# A minibinder at the surface of a response regulator receiver protein

The starting design is a 74-residue minibinder that lays its second and third helices against a response regulator receiver protein from Desulfovibrionaceae. All structures here are computed, and every verdict on binding comes from a prediction about the interface, not a measurement.

Target sequence: MSNKEISEMKLLVAEDSRPVMLVLKTYIKQLGIEPEYAESGTVAFDKLSSNKFDLAFMDVHMPEMDGREVVSRVREDGTTIPIIAMTTGDDPELLVSCLDAGYNSFLLKPIQKDELTQIIIKFHKKMN

Starting binder sequence: LPKPDRKKEREIAREMRRRLRFLLENGAPVDSGIAVFMEFKRKFGGVYLPAIVRVFADYLREFVRRRRERRRRQ

Predicted structure:
Amino acid sequence: MSNKEISEMKLLVAEDSRPVMLVLKTYIKQLGIEPEYAESGTVAFDKLSSNKFDLAFMDVHMPEMDGREVVSRVREDGTTIPIIAMTTGDDPELLVSCLDAGYNSFLLKPIQKDELTQIIIKFHKKMN
Amino acid sequence: LPKPDRKKEREIAREMRRRLRFLLENGAPVDSGIAVFMEFKRKFGGVYLPAIVRVFADYLREFVRRRRERRRRQ
């Protein structure tokens, strides 16, 4: 079994908001990770279907295809990686529906570096 | 047709609330609450699922409220 360094993790960040994307990019790069990006649900779905990732952060509301639809479809196709919902958390019913669609946890906006880092560390540890 | 036992439903909800309140009071990450939710769904589900979802939704509302409160004080 080969253990992966945290800097070698393959991350996808699916977020259509440029300011949010830049914050996430900054925090993730400080761990030595170069994430792949998707600015729409359609692009996120295509990347998850075509590439192997270890962890994804995915906004719930994205143009073209909603994040819950993306997650539901990739789960149907056999994708098992952790997928973290990015959301404000203002709607608990929405959050429950995210879990039902196949999201694993939440990263609440506005994004805090320590919360993001702890999620990445947690799932890195689960890989090993 | 099986129906929920209301006494058991109340006991499940009470125990779930107790565990989730402990997590809230100790500042646990939301992952811990999700784990409790998934455990209760797996153990009791079926006719008790609506009560489990309601308790979890209340927890999420309180979790978000407390997180916002902590952020304002920082």

On binder helix 2, Ile34 and Phe37 cover a largely nonpolar target patch around Leu99, flanked by salt bridges from Asp31 to target Lys122 and from Lys41 to target Asp100. Helix 3 crosses target Val96, Leu95 and Pro92, then reaches Leu108 on a strand and the loops bearing Asp90 and Pro110. Throughout, residues numbered above 74 belong to the target and the others to the binder. Each mutant is made from, and compared with, the best design so far, called the parent sequence.

## The Leu99 patch and the loops beside helix 3

The first mutant combines p.Ile34Tyr and p.Arg67Val. Ile34 rests against target Leu99, Ser105 and Phe106, while Arg67 lies on Leu108, hydrogen-bonds to the backbone of Leu108 and Pro110, and pairs with Glu115. The mutant is a poorer predicted binder and is set aside. Tyr34 bonds to the Leu99 backbone but leaves Ser105 and Phe106, and Val67 keeps only nonpolar contact with Leu108. Either loss could contribute.

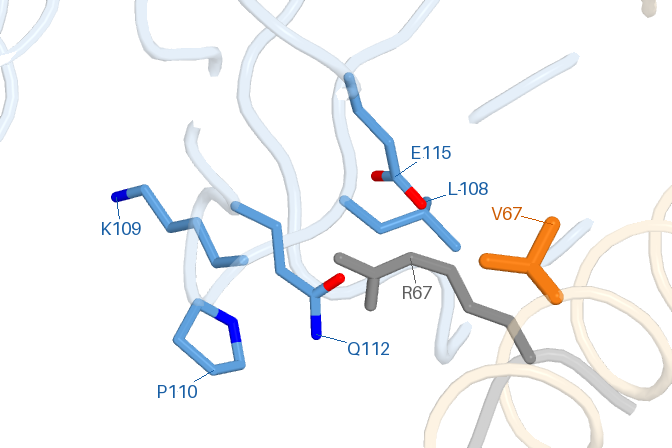
The p.Arg67Val replacement beside target Leu108, Pro110 and Glu115, with the old side chain gray, the new one orange and target residues blue. Throughout, dashed lines are the polar contacts of just the one model drawn; some don't hold up in repeat predictions, and the text doesn't count them.

On helix 3, p.Arg61Lys alters a residue touching target Pro92, and p.Arg68Glu reverses the charge paired with target Asp90. Together they are predicted to weaken binding greatly. The model cannot place this mutant reliably, so repulsion between Glu68 and Asp90 is only a plausible explanation.

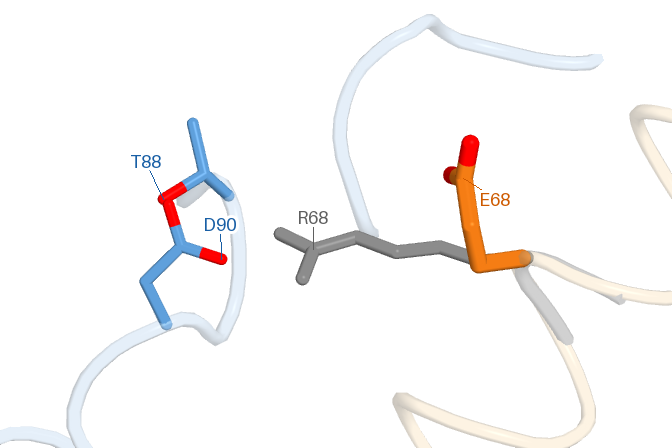
The p.Arg68Glu replacement, overlaid on the parent's pose, near target Thr88 and Asp90.

Alone, p.Arg68Lys offers target Asp90 a shorter positive partner. Predicted binding is essentially unchanged, and the parent sequence stays. Lys68 only grazes Asp90, which suggests that a close salt bridge is dispensable here.

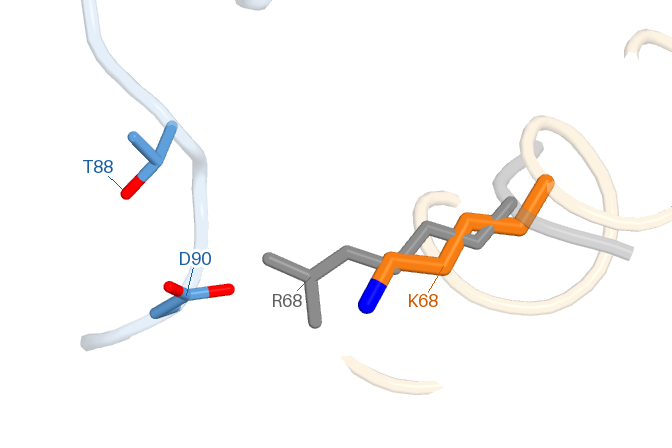
Target Thr88 and Asp90 beside the binder's p.Arg68Lys.

The next mutant pairs p.Phe37Tyr, at a ring resting on target Leu99, with p.Arg61Lys, over target Pro92. It is a better predicted binder and becomes the parent sequence, carrying both replacements forward. Tyr37 keeps Leu99, adds Val96 and hydrogen-bonds to Asp100, while Lys61 stays on Pro92 and is joined there by Ala57. A hydroxyl suits a ring lying where nonpolar surface meets a carboxylate, although the pair does not isolate its effect.

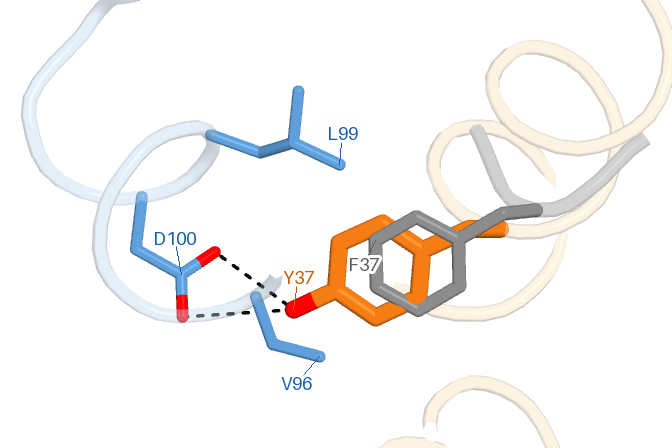
The p.Phe37Tyr replacement with target Val96, Leu99 and Asp100.

Val64 sits against target Gly89, and Arg68 pairs with neighboring Asp90; p.Val64Ser and p.Arg68Asn put small polar groups at both positions. By the model, the result is less likely to bind. Ser64 bonds to the Gly89 backbone, but Asn68 finds no lasting partner, and Tyr37 loses Val96 and its bond to Asp100. The new hydrogen bond apparently fails to repay what is given up.

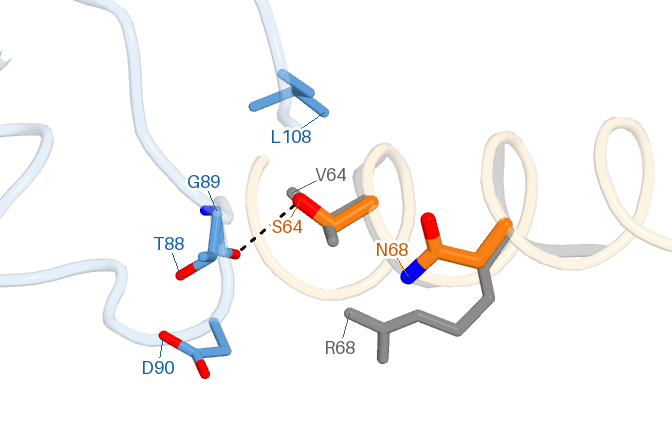
The p.Val64Ser and p.Arg68Asn replacements near target Thr88, Gly89, Asp90 and Leu108.

## The target helix bearing Val96 and Asp100

Met38 just brushes target Leu99, whereas Phe56 lies on both Val96 and Leu99. Introducing p.Met38Val and p.Phe56Trp gives a much poorer predicted binder. Val38 has no stable contact with the target, Trp56 lies against Pro92 and Phe106 instead, and the Tyr37 bond to Asp100 disappears. The larger indole may shift how the helices sit, though shortening residue 38 could also matter.

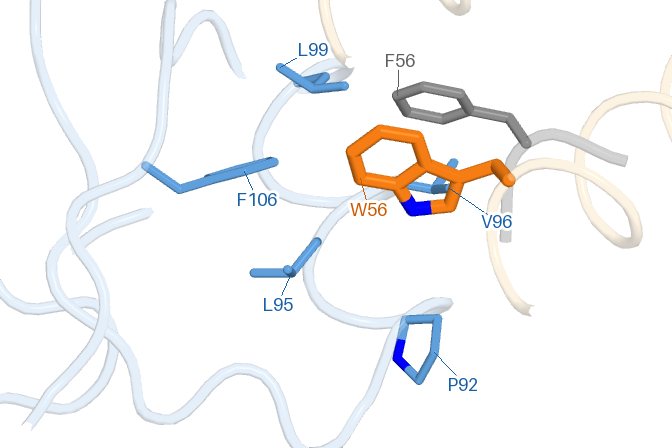
The p.Phe56Trp replacement among target Pro92, Val96, Leu99 and Phe106.

With p.Tyr37Lys and p.Val64Gln, a flexible cation replaces the ring spanning target Val96, Leu99 and Asp100, and an amide replaces the valine on Gly89. This mutant is far less likely to bind, by the model. No dependable arrangement of the complex emerges, so contacts cannot explain the result, but both replacements remove compact nonpolar surface.

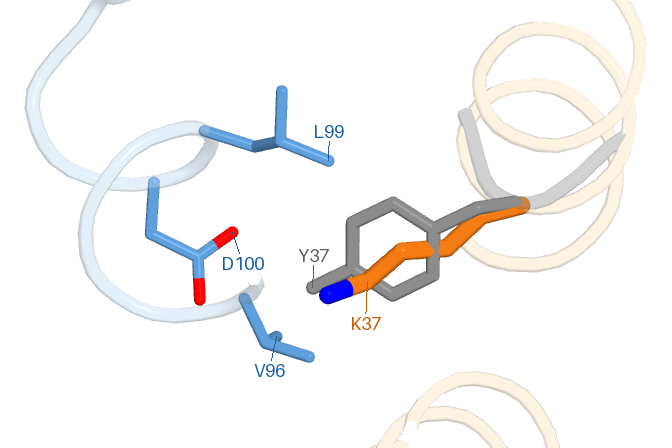
The p.Tyr37Lys replacement, superposed on the parent's pose, with target Val96, Leu99 and Asp100.

The single replacement p.Ile34Leu moves a methyl branch in the side chain touching target Leu99, Ser105 and Phe106. It is predicted to weaken binding sharply. Leu34 meets the same residues, yet Val30 leaves Phe106, and Tyr37 loses Val96 and its bond to Asp100. Since the isomers match in size, shape is the likely cause: a different branch point may unsettle the seating of helix 2.

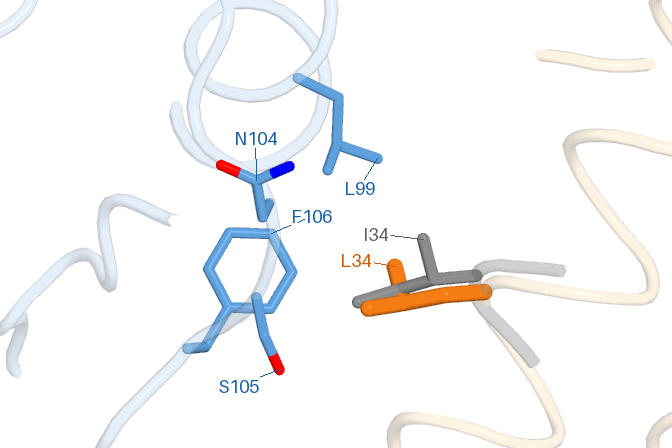
Target Leu99, Asn104, Ser105 and Phe106 around the binder's p.Ile34Leu.

## The polar rim

Asp31 bonds to target Ser105 and pairs with Lys122, while Lys41 pairs with Asp100. The mutant carrying p.Asp31Arg and p.Lys41His is a far poorer predicted binder, and its position on the target is uncertain. Arginine would face a like charge, and histidine is short and mostly neutral, so both salt bridges are probably forfeited.

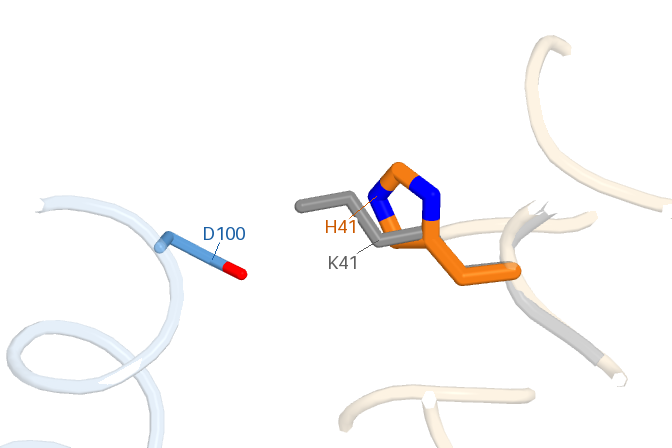
The p.Lys41His replacement, laid onto the parent's pose, opposite target Asp100.

Near the end of helix 3, p.Arg71Pro replaces a side chain lying against target Pro110 and Gln112. The model finds binding about as likely as before, and Arg71 is retained. Pro71 makes no persistent contact, and the packing rearranges: Leu60 takes over from Val30 on target Phe106, and Val64 from Phe63 on Leu108. Proline may be tolerated because so little helix follows it.

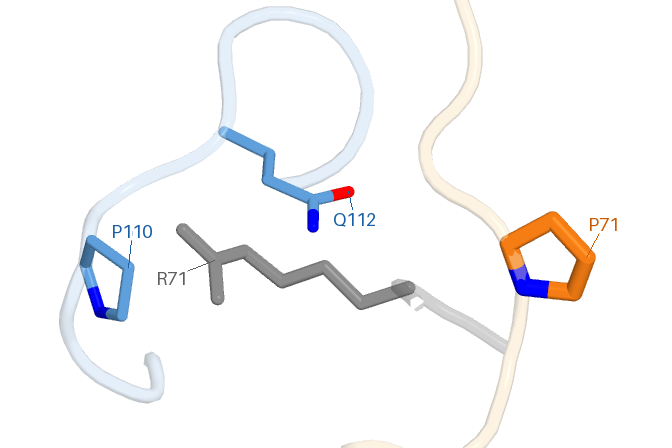
The p.Arg71Pro replacement beside target Pro110 and Gln112.

## Around Ser105 and Asp100

Two conservative replacements come together in p.Ile34Val, which trims the residue on target Leu99, Ser105 and Phe106, and p.Lys41Arg, which changes the partner of Asp100. The combination is predicted to weaken binding. Arg41 preserves the salt bridge, but Val34 no longer reaches Ser105. Tyr37 also leaves Val96, and Ala57 and Lys61 leave Pro92, suggesting a looser fit across both helices.

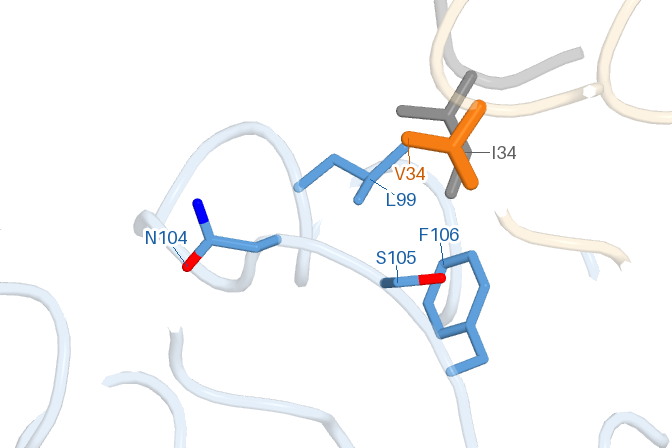
The p.Ile34Val replacement of the double mutant, with target Leu99, Ser105 and Phe106.

Made alone, p.Ile34Val trims the same contact with the Leu99 patch while leaving Lys41 in place. This too is a poorer predicted binder than the parent sequence. The same contacts with Ser105, Val96 and Pro92 vanish, so valine suffices to produce those losses. Isoleucine's extra carbon appears to help seat the binder.

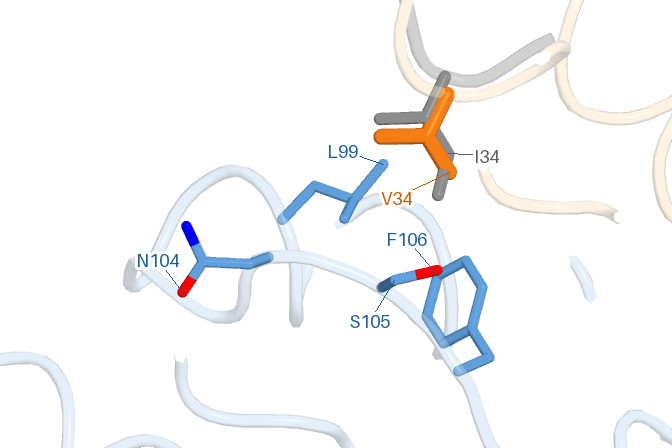
The lone p.Ile34Val replacement against target Leu99, Ser105 and Phe106.

Val53, on helix 3, touches target Val96, and p.Val53Gln lengthens it and adds an amide. The mutant is more likely to bind, by the model, and becomes the parent sequence. Gln53 keeps Val96 and hydrogen-bonds to Asp100, against which Tyr37 now also packs. Reaching the carboxylate seems to outweigh the contacts shed by Val30 with Phe106, Phe56 with Val96 and Phe63 with Leu108.

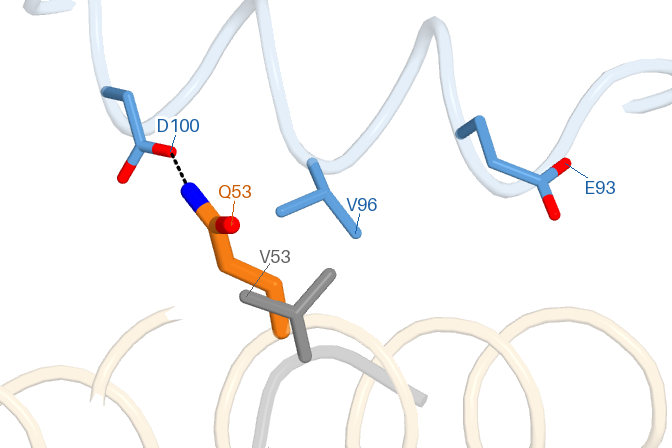
The p.Val53Gln replacement with target Glu93, Val96 and Asp100.

## The Leu108 strand and the central patch

In this parent sequence, Arg67 lies along target Leu108 and pairs with Glu115. With p.Arg67Lys, predicted binding remains about level, and the replacement is not kept. Lys67 reproduces both interactions, presumably because it also offers a hydrocarbon stem with a positive tip.

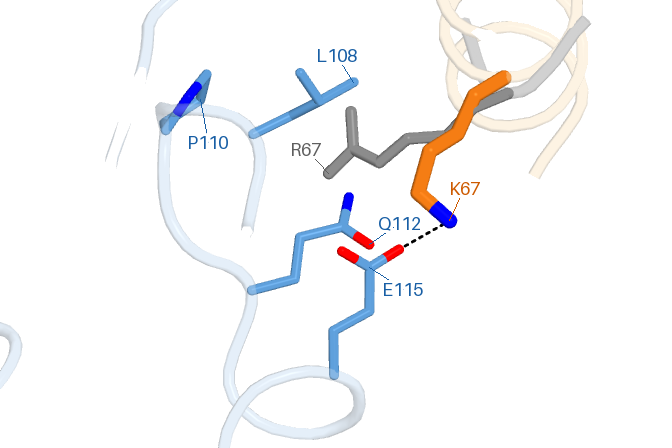
Target Leu108, Pro110, Gln112 and Glu115 around the binder's p.Arg67Lys.

Back on helix 2, p.Ile34Gln makes the residue on target Leu99, Ser105 and Phe106 polar, while p.Lys41Ser removes the charge facing Asp100. The model rates this mutant much less likely to bind. Gln34 keeps Leu99 and bonds to the Asn104 backbone but abandons the strand, Ser41 has no steady partner, and Asp31 loses its bond to Ser105. Lost packing and lost charge pairing may both contribute.

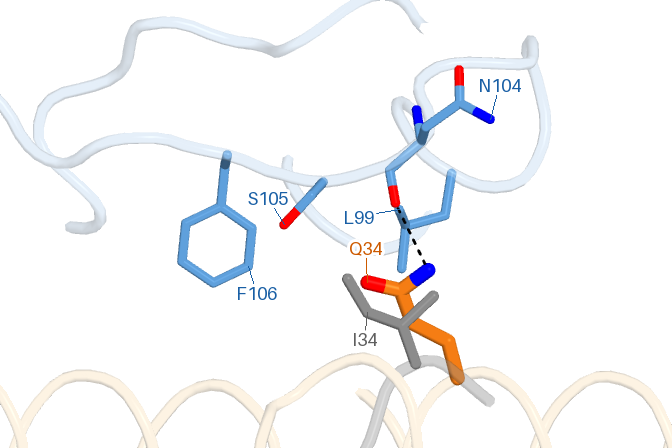
The p.Ile34Gln replacement beside target Leu99, Asn104, Ser105 and Phe106.

Tyr37 now covers target Val96, Leu99 and Asp100, and Arg68 engages Asp90 and the Thr88 backbone. Combining p.Tyr37Lys with p.Arg68Tyr is predicted to weaken binding substantially. Tyr68 touches Leu108 and bonds to the backbone of Thr88 and Lys109. Lys37 pairs with Asp100, but Lys41 ceases to, so the binder may be sacrificing a well-packed ring merely to exchange salt bridges.

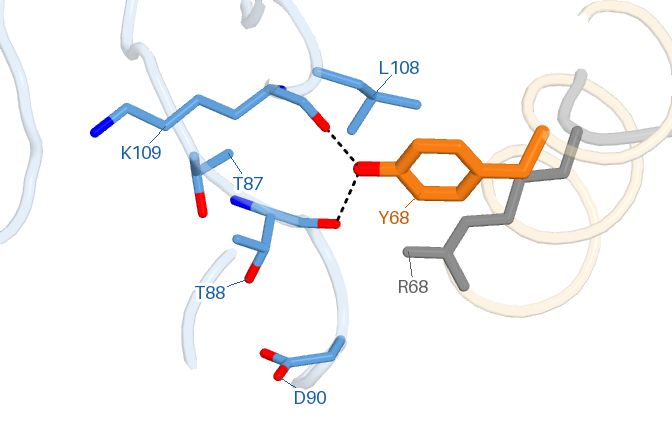
The p.Arg68Tyr replacement among target Thr88, Asp90, Leu108 and Lys109.

Aromatic rings enter through p.Asp31Trp, at the partner of target Ser105 and Lys122, and p.Ile34Phe, over Leu99, Ser105 and Phe106. A much poorer predicted binder results. Trp31 lies against Ile119 and Lys122, and Phe34 adds Asn104 to the existing contacts. Broader contact apparently cannot offset the loss of aspartate's polar bonds, an altered fit at position 34, or both.

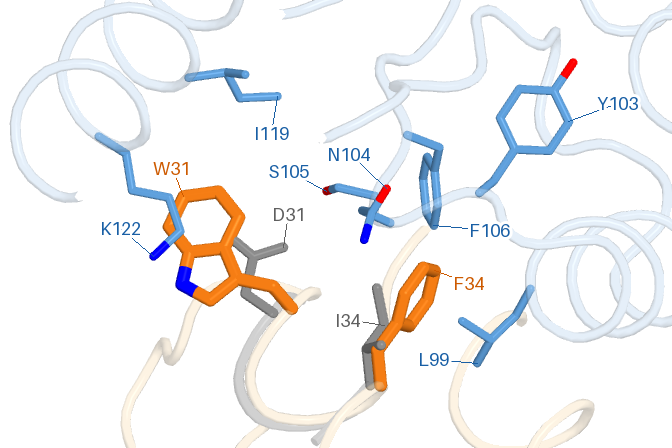
The p.Asp31Trp and p.Ile34Phe replacements with target Leu99, Asn104, Ser105, Phe106, Ile119 and Lys122.

Phe56 touches target Leu99 in the parent sequence, and Arg67 engages Leu108 and Glu115. The replacements p.Phe56Met and p.Arg67Val are together predicted to strengthen binding, and both are kept. Met56 settles on Val96, which Tyr37 releases, while Val67 stays on Leu108 and Val64 joins it. Arg71 gives up target Asp114 and bonds to the backbone of Leu108 and Pro110. Flexible methionine may fit better, and Arg71 may inherit the polar role of Arg67, but neither replacement is tested alone.

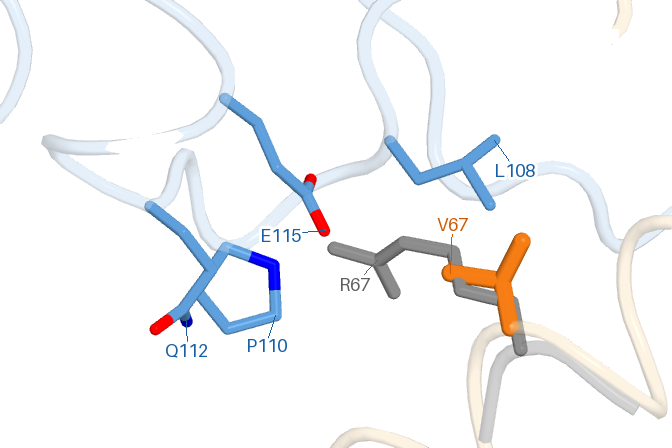
The p.Arg67Val replacement near target Leu108, Pro110, Gln112 and Glu115.

## The whole interface

The best design of the series carries p.Phe37Tyr, p.Val53Gln, p.Phe56Met, p.Arg61Lys and p.Arg67Val. It is a far better predicted binder than the starting design, and its interface is modelled with confidence.

Final binder sequence: LPKPDRKKEREIAREMRRRLRFLLENGAPVDSGIAVYMEFKRKFGGVYLPAIQRVMADYLKEFVRRVRERRRRQ

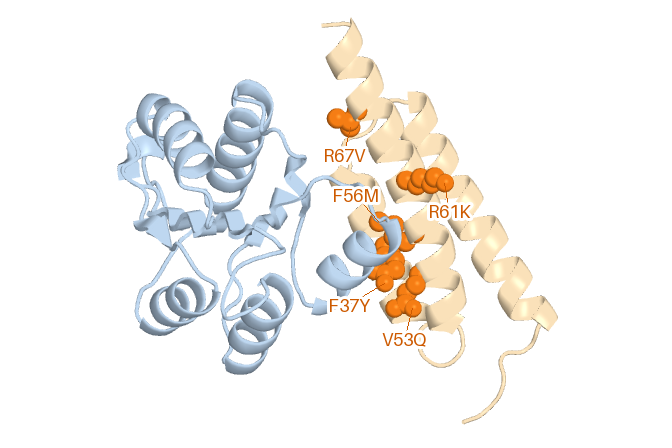
The final complex, with the target pale blue, the binder pale orange and side chains that differ from the start as orange spheres.

The predictions favor a closely fitted nonpolar center with polar partners at its edge. Binder position 34 prefers isoleucine against target Leu99, Ser105 and Phe106: leucine and valine each lower predicted binding alone, and every mutant with an aromatic or amide residue there also fares worse. Target Asp100 is best met by Tyr37 and Gln53, which combine packing with hydrogen bonding, alongside a positive residue at 41. The favored designs also keep Asp31 opposite target Ser105 and Lys122.

Along helix 3, the predictions favor moderate nonpolar side chains: Met56 on target Val96, Leu60 on Leu95 and Phe106, and Val64 and Val67 on Leu108. The far end looks more permissive, accepting lysine at 68 or proline at 71, although both are tested only with Arg67 present, and Arg71 pairs with target Glu115 in the final design. On the evidence of double mutants, the changes to avoid are charge reversal at 31 or 68, lysine at 37, loss of charge at 41, tryptophan at 31 or 56, and polar residues at 64.